User: The target is a DUF86 domain-containing protein from Nostoc, or possibly one domain of it: MTNPEDTMYSLKAEASLQEREIESQLQLAKQLTTQHPELALLYSWSLVEATLRLIAQKEELSLERFDPRYLVKKLAIEGVISKSEYQLLMNALPLRNSIAHGFKTTQITQNSVYELIELTEQLLRSLHTADEAD

The starting binder is an antibody Fv with a heavy chain (HC) and a light chain (LC): VH: QVQLVQSGSELKKPGASVRISCKASGYSLIFRAMNWVRQAPGQGLEWMGWIIARMSKRTYAQAFTGRFVFSLDTSVNTAYLQINSLEAGDTAVYYCARSNGFDGYYFLYWGQGTLVTVSS VL: QSALTQPPSASGSPGQSVTISCTGTSSDIGGYDGVSWYQQHPGSAPKLIIYEVSTRPSGVPDRFSGSKSGNTASLTVSGLQAEDEADYYCSSGAAGDTIVFGGGTKLTVL

Predicted starting complex, target first:
Amino acid sequence: MTNPEDTMYSLKAEASLQEREIESQLQLAKQLTTQHPELALLYSWSLVEATLRLIAQKEELSLERFDPRYLVKKLAIEGVISKSEYQLLMNALPLRNSIAHGFKTTQITQNSVYELIELTEQLLRSLHTADEAD
Amino acid sequence: QVQLVQSGSELKKPGASVRISCKASGYSLIFRAMNWVRQAPGQGLEWMGWIIARMSKRTYAQAFTGRFVFSLDTSVNTAYLQINSLEAGDTAVYYCARSNGFDGYYFLYWGQGTLVTVSS
Amino acid sequence: QSALTQPPSASGSPGQSVTISCTGTSSDIGGYDGVSWYQQHPGSAPKLIIYEVSTRPSGVPDRFSGSKSGNTASLTVSGLQAEDEADYYCSSGAAGDTIVFGGGTKLTVL
């Protein structure tokens, strides 16, 4: 470990790499949506969750629990995400959980996956803008 | 520690413009809505509207849909209220206030207020 | 001509309870859980004392309480103290993604 300034630079560089990785994986999720919407939902959820955690870190919010339901509620209570964004995420989470446990569901549509992808893209753009202001 | 610090009082003539600043610290303006609230001398609070940077959205209360302009400069984490074509009736204290909570309907953090006086 | 109606004044003696009403419509108080109350002393910015109908922020004494029934929200100040003398404003979310304030109530401690 070097001096504190070097540690801060290293943390910012790590966050930028994570943001770029999420962005590239979102393009893959878009490509999968038409033919593999269940896989696309799983990918998109992982990407939005990672993005939300980066935002929580940027906003210095204490996350006392790791479960995704807590994360989404915490960000909504803190005013970071809107009511409509909260509802979109809370509607998607049970579907993602069903797929992860191996259950087939008929409630997944291409539009619901695209909405999650678009939300993730909007949140990433905002995070990038906030990073540049630092 | 969230803090909102507004620019100082202004004395203006009718027809001029004024721009009030509200510098935020302790959080990023990009993620939460900033509200403007007017209070004329001896009068109550009036919600003027809000601006949400990450959604590129400005909402103005009906009474404020003309001469009043909200903007942000995210590079200095500062919100602005511009009032054009000032009238004597614009004399008031103007507050910035940050939205809090699930729907953004309450304000835990307020600026100290900026008095704008419009007189001949 | 505020969107929410409050009595212009209220009063009580130290130790008493005072309730301030805030009446709106189904397009604001009746349709939204985002009802809040603000206390304002002369020369100061408003201070949030109740949000989401009945929740107190950290640091607000529990003698302040809020409730809602239909289109009317209420703020009750129990154990009235001299420092409670101030202007009180209710607010609510409203149709069209907007916020409305009440006209304010001047609370006098006798």

Where does it sit on the target?

Advisor: On a mostly helical surface that includes target residues I55 to E59, A76 to Y86 and L119 to D134, mixing hydrophobic and charged side chains. The HC loops make the contacts. Numbering runs sequentially along each chain, without a standard antibody scheme. Every structure and binding outcome here is computed, with nothing measured.

User: Taking that design as the baseline, characterise the binding outcome of HC Y27R.

Advisor: Impaired binding is predicted. HC Y27, in CDR-H1, only grazes target E59, and with arginine the complex cannot be placed reliably. A positive charge near that glutamate is apparently not enough to help. The baseline stays.

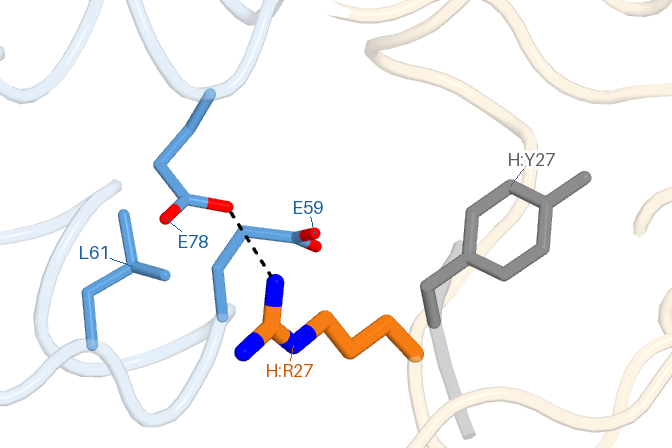
HC Y27R near target E59, L61 and E78, with the old side chain gray, the new one orange and target residues blue. Throughout, dashed lines are the polar contacts of just the one model drawn; the text goes by what most predictions agree on, which may be fewer bonds.

User: Tell me whether HC S28R affects how the binder binds the target.

Advisor: It seems to: predicted binding improves greatly. The CDR-H1 serine barely reaches target E59 and A130. Arginine forms salt bridges with target E59 and D134, and lies against target K58, hydrogen-bonding to its backbone. These gains probably outweigh having the lysine's positive charge nearby. Elsewhere, HC R54 gains contact with target Q122 and L123, while HC R32 loses target G79. This design becomes the baseline.

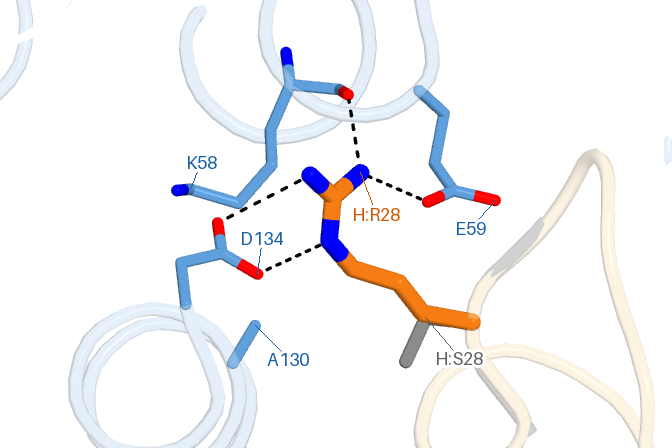
HC S28R with target K58, E59, A130 and D134.

User: Does HC I30T confer improved recognition of the target?

Advisor: No, predicted recognition is much worse. HC I30, in CDR-H1, rests against target S126 and T129, and the threonine design has no dependable pose. Although those neighbours are polar, the larger, nonpolar isoleucine probably covers the helix surface better, so it stays.

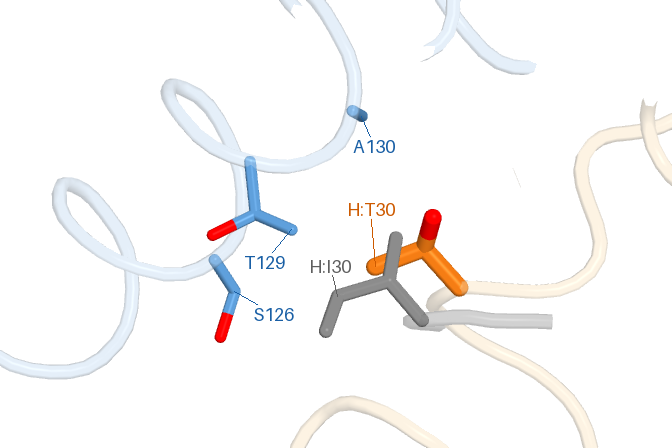
HC I30T beside target S126, T129 and A130.

User: Does HC R54S strengthen or weaken the complex with the target?

Advisor: It weakens the modelled complex sharply. HC R54, in CDR-H2, forms a salt bridge with target E85, hydrogen-bonds to Q122 and the V80 backbone, and lies along Q122, L123 and S126. Serine, short and uncharged, holds no lasting contact. New packing by HC I30, R32 and F102 does not compensate, and the swap is dropped.

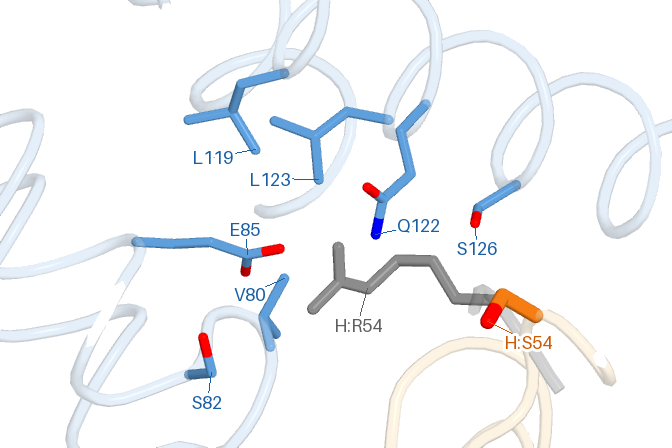
HC R54S among target V80, E85, Q122, L123 and S126.

User: Does HC R32G reduce the binder's affinity for the target?

Advisor: Yes, predicted affinity falls steeply. HC R32, in CDR-H1, pairs with target E59 and E78 and hydrogen-bonds to the E78 backbone. The glycine design finds no convincing placement. Removing the side chain takes a counter-charge away from those glutamates and may also loosen the loop. The arginine stays.

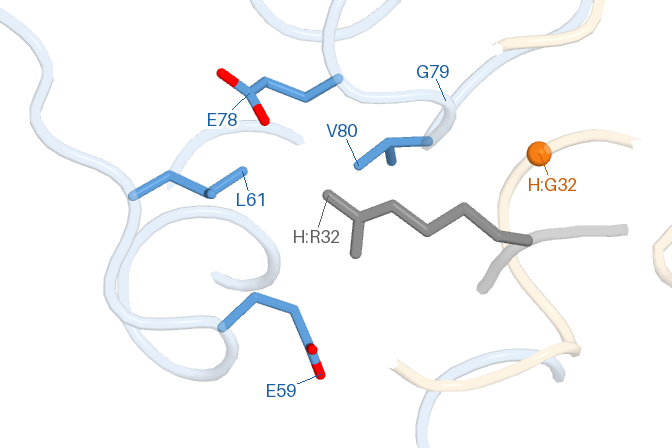
HC R32G near target E59, E78, G79 and V80.

User: Does HC R54K improve complementarity at the interface with the target?

Advisor: No, predicted binding is far worse, and the pose becomes uncertain. Lysine keeps the positive charge, but its compact amine probably cannot reach target E85, Q122 and the V80 backbone together, as arginine's broad guanidinium group does. The baseline is unchanged.

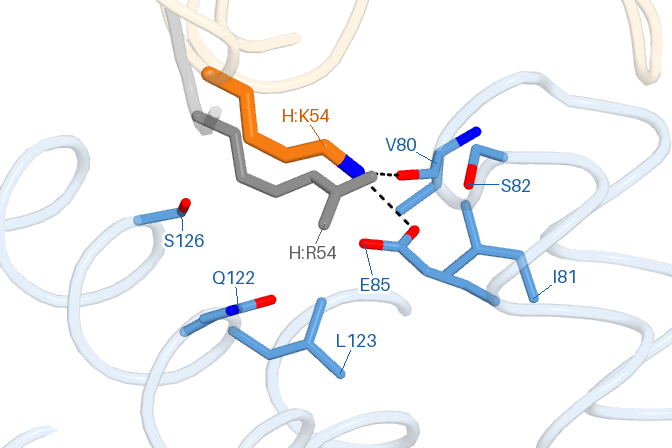
HC R54K with target V80, E85, Q122 and L123.

User: Characterise the binding outcome of HC Y27T.

Advisor: Improved binding is predicted. Where tyrosine only brushes target E59, threonine hydrogen-bonds to it. A small, neutral side chain with a hydroxyl near the backbone seems to suit this spot. HC D103, in CDR-H3, also comes to rest against target K83. The baseline now carries HC Y27T/S28R.

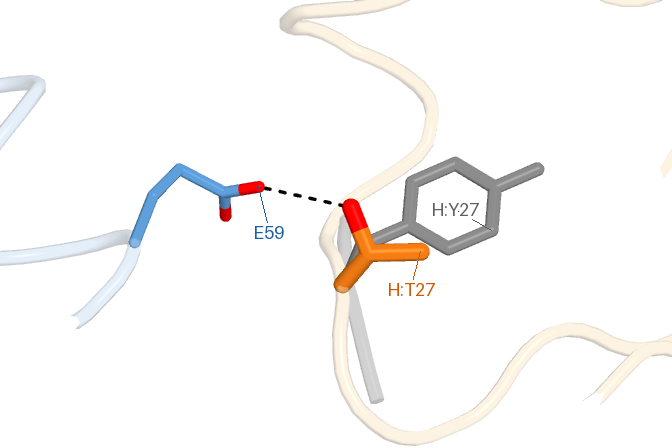
HC Y27T next to target E59.

User: Tell me whether HC R28S affects how the binder binds the target.

Advisor: It seems to: predicted binding weakens greatly. Going back to serine removes the side chain that bridges target E59 and D134 and bonds to the K58 backbone, and no trustworthy pose emerges. HC T27 evidently cannot stand in for the arginine, which is kept.

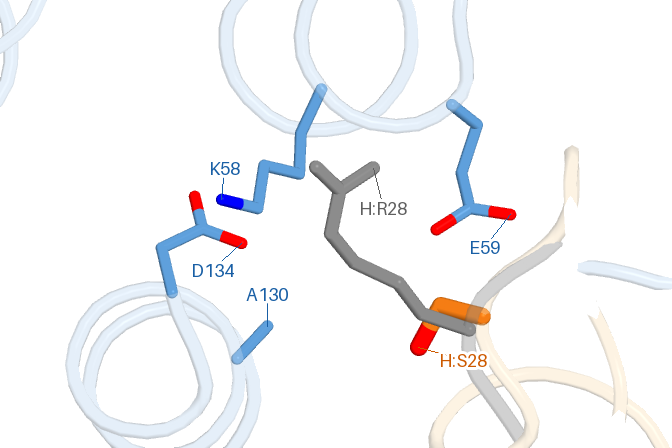
HC R28S with target K58, E59, A130 and D134.

User: Does HC G101K confer improved recognition of the target?

Advisor: No, recognition is predicted to worsen markedly. HC G101, in CDR-H3, makes a backbone-to-backbone hydrogen bond with target I77. Lysine leans against I77 but loses that bond, suggesting that the close approach needs glycine's small size or flexibility. CDR-H1 is affected too: HC T27 and the HC R28 backbone lose their hydrogen bonds to target E59. Glycine stays.

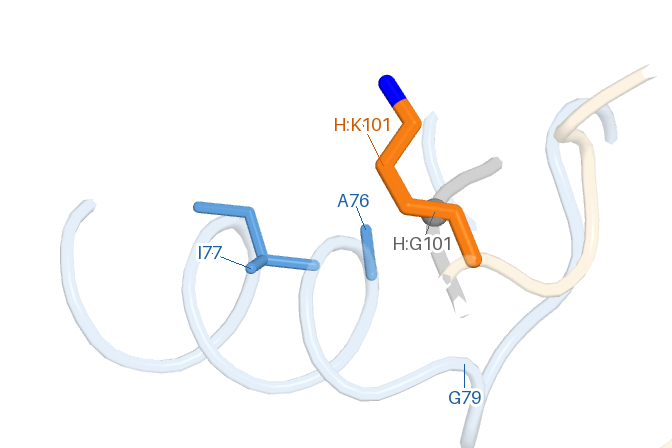
HC G101K beside target A76, I77 and G79.

User: Does HC Y106F strengthen or weaken the complex with the target?

Advisor: Neither, as predicted binding stays about the same. Both rings at this CDR-H3 position only skim target I77, so the hydroxyl appears to matter little. HC N100 gains a hydrogen bond to the target I77 backbone without a clear benefit. The baseline keeps tyrosine.

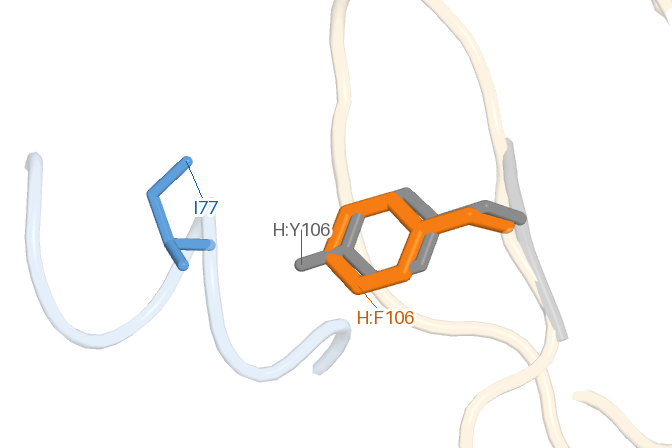
HC Y106F near target I77.

User: Does HC F31W reduce the binder's affinity for the target?

Advisor: Yes, computed affinity drops substantially. HC F31, in CDR-H1, nestles among target I55, K58, E59, S126, L127 and A130. Tryptophan reaches target V80 and hydrogen-bonds to E59, but gives up K58 and A130. Meanwhile HC T27 loses its bond to target E59, and HC R28 its bond to the K58 backbone. The bulkier ring seems to displace its neighbours, and the swap is dropped.

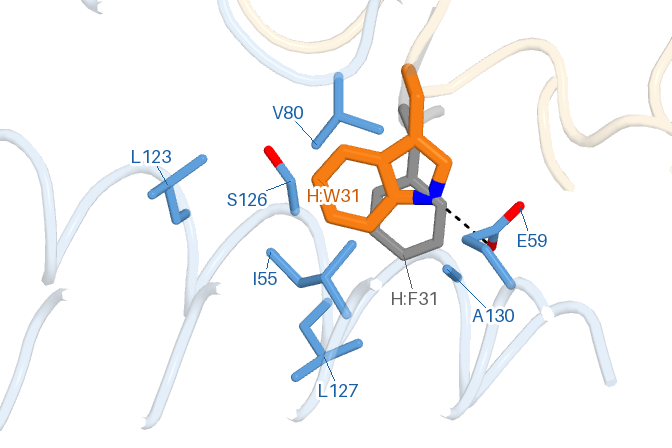
HC F31W among target I55, E59, V80, S126, L127 and A130.

User: Does HC R54V improve complementarity at the interface with the target?

Advisor: No, modelled binding worsens severely, with no reliable docking position. Valine might seem to suit the hydrophobic target L123, but it is short and offers nothing for the polar contacts with target E85, Q122 and the V80 backbone. Arginine stays.

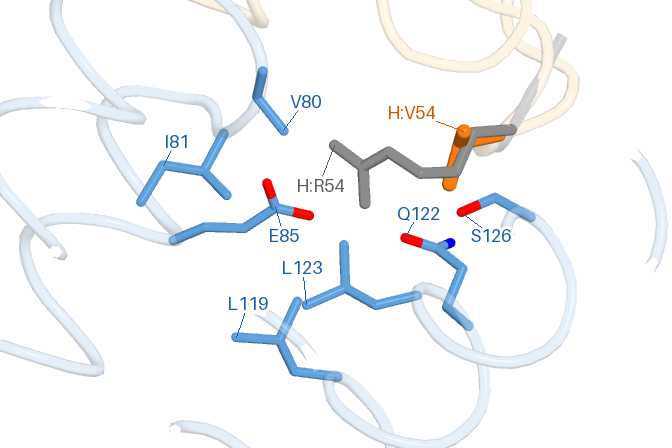
HC R54V, laid onto the earlier design's pose, with target V80, E85, Q122 and L123.

User: Characterise the binding outcome of HC F31Y.

Advisor: Heavily impaired binding is predicted, and the binder's placement is in doubt. The added hydroxyl would have to fit where phenylalanine meets target I55 and L127. Together with the tryptophan result, this suggests a snug pocket with little tolerance for extra bulk or polarity. Phenylalanine stays.

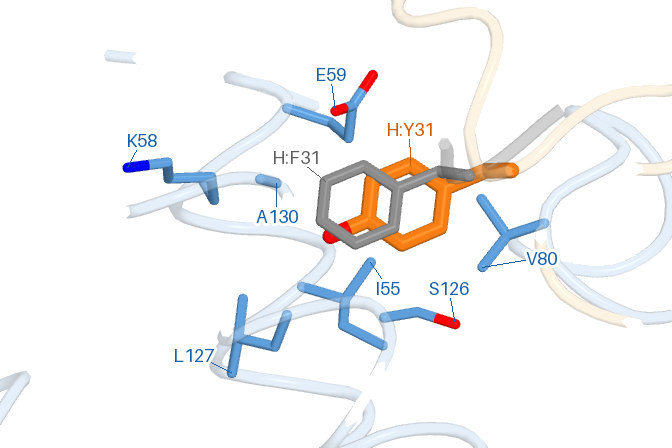
HC F31Y among target I55, K58, E59, L127 and A130.

User: Tell me whether HC R54S affects binding now that the baseline has HC T27.

Advisor: It seems to: predicted binding again weakens greatly, this time without a credible pose. The threonine in CDR-H1 apparently cannot make up for losing arginine's hold on target V80, E85 and Q122. The baseline stands.

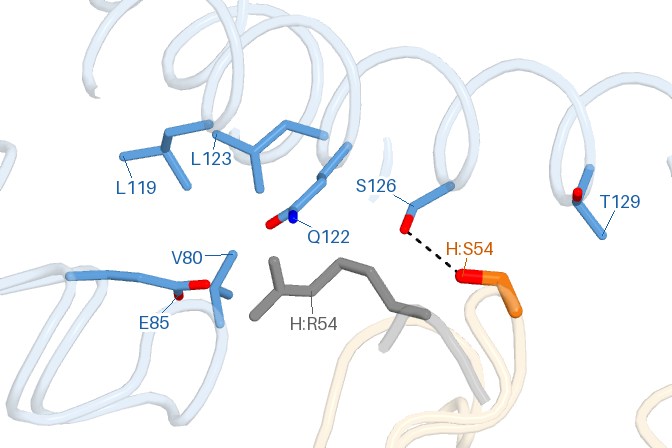
HC R54S with target V80, E85, Q122 and S126.

User: Does HC T27D confer improved recognition of the target?

Advisor: No, computed recognition is far poorer, and the pose is unresolved. Threonine hydrogen-bonds to target E59, whereas aspartate would put a negative charge beside that glutamate, with no hydroxyl to donate. Small size alone does not seem sufficient, so threonine stays.

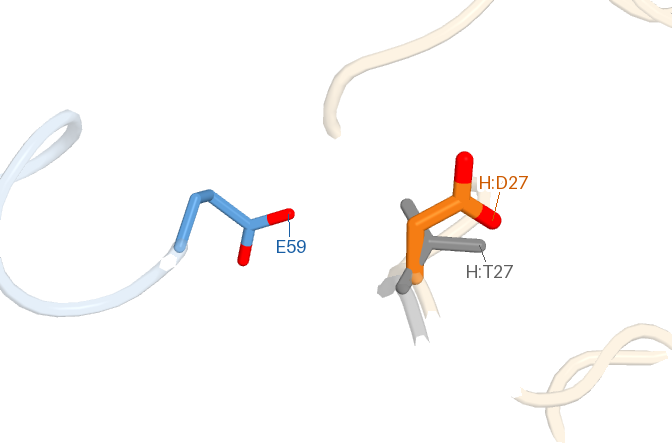
HC T27D next to target E59.

User: Does HC R54Y strengthen or weaken the complex with the target?

Advisor: It is predicted to weaken it considerably, leaving no well-defined pose. Tyrosine is large and can donate a hydrogen bond, but its rigid, neutral ring cannot form the salt bridge to target E85. Considering serine, lysine and valine as well, the site seems to need arginine's reach, charge and hydrogen bonding together. Arginine is retained.

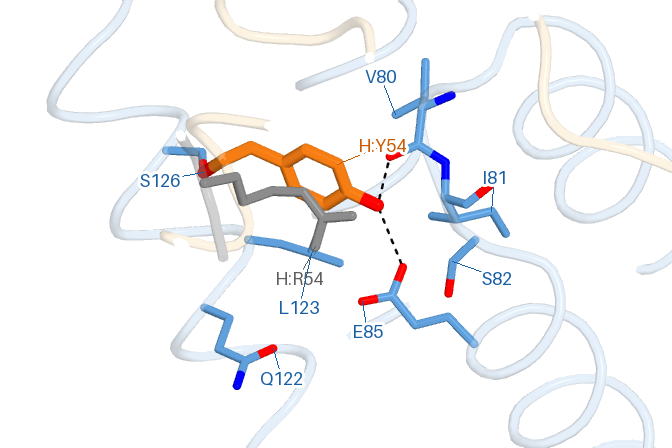
HC R54Y among target V80, E85, Q122, L123 and S126.

User: Does HC N100D reduce the binder's affinity for the target?

Advisor: Yes, expected affinity decreases sharply. HC N100, in CDR-H3, only lightly touches target I77, E78 and G79. Aspartate has nearly the same shape but brings a negative charge close to E78, so repulsion is the likely cause. Asparagine stays.

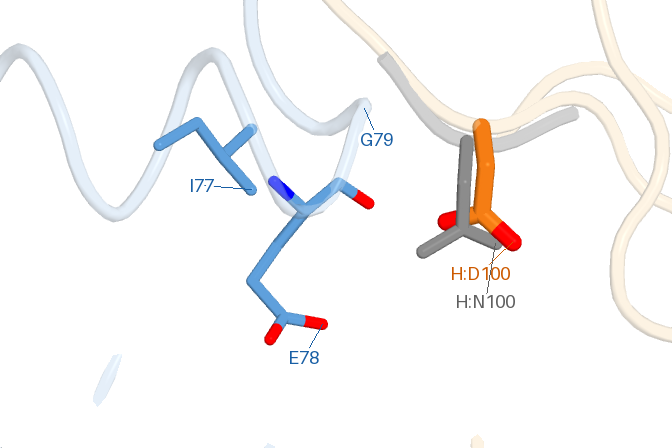
HC N100D near target I77, E78 and G79.

User: Which design comes out best overall?

Advisor: HC Y27T/S28R, with the LC unchanged. It is predicted to bind far better than the start, and its modelled interface is confident.

Its sequence is: VH: QVQLVQSGSELKKPGASVRISCKASGTRLIFRAMNWVRQAPGQGLEWMGWIIARMSKRTYAQAFTGRFVFSLDTSVNTAYLQINSLEAGDTAVYYCARSNGFDGYYFLYWGQGTLVTVSS VL: QSALTQPPSASGSPGQSVTISCTGTSSDIGGYDGVSWYQQHPGSAPKLIIYEVSTRPSGVPDRFSGSKSGNTASLTVSGLQAEDEADYYCSSGAAGDTIVFGGGTKLTVL

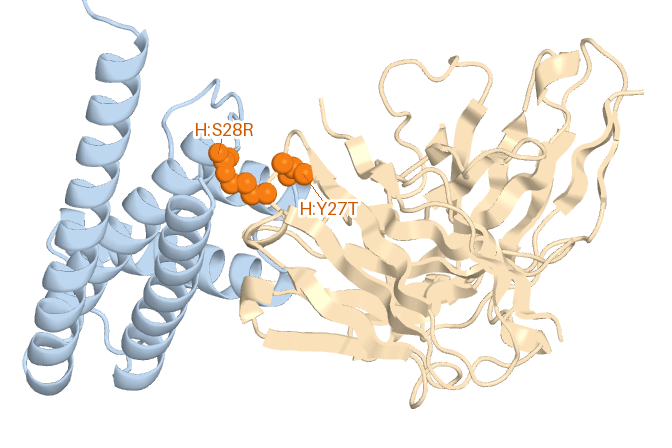
The whole final complex, with the target pale blue, the binder pale orange and the side chains that differ from the start as orange spheres.

User: What does this target want from a binder?

Advisor: The predictions favor arginines facing its acidic residues: HC R28 for target E59 and D134, HC R32 for target E59 and E78, and HC R54 for target E85, Q122 and the V80 backbone. At HC 27 they favor threonine, a small, neutral hydrogen-bond donor for target E59.

They also favor closely fitted nonpolar side chains, with HC F31 against target I55 and L127 and HC I30 along target S126 and T129. In CDR-H3, HC G101 lets the backbone bond to target I77. HC F102 packs against target A76, I77, K83 and Y86, and HC D103 pairs with target K83, though neither is tested by a swap. HC 106 accepts tyrosine or phenylalanine.

The predictions argue against aspartate at HC 27 or 100, arginine at HC 27, a smaller polar residue at HC 30, larger rings at HC 31, lysine at HC 101, and replacing the interface arginines, even with lysine at HC 54.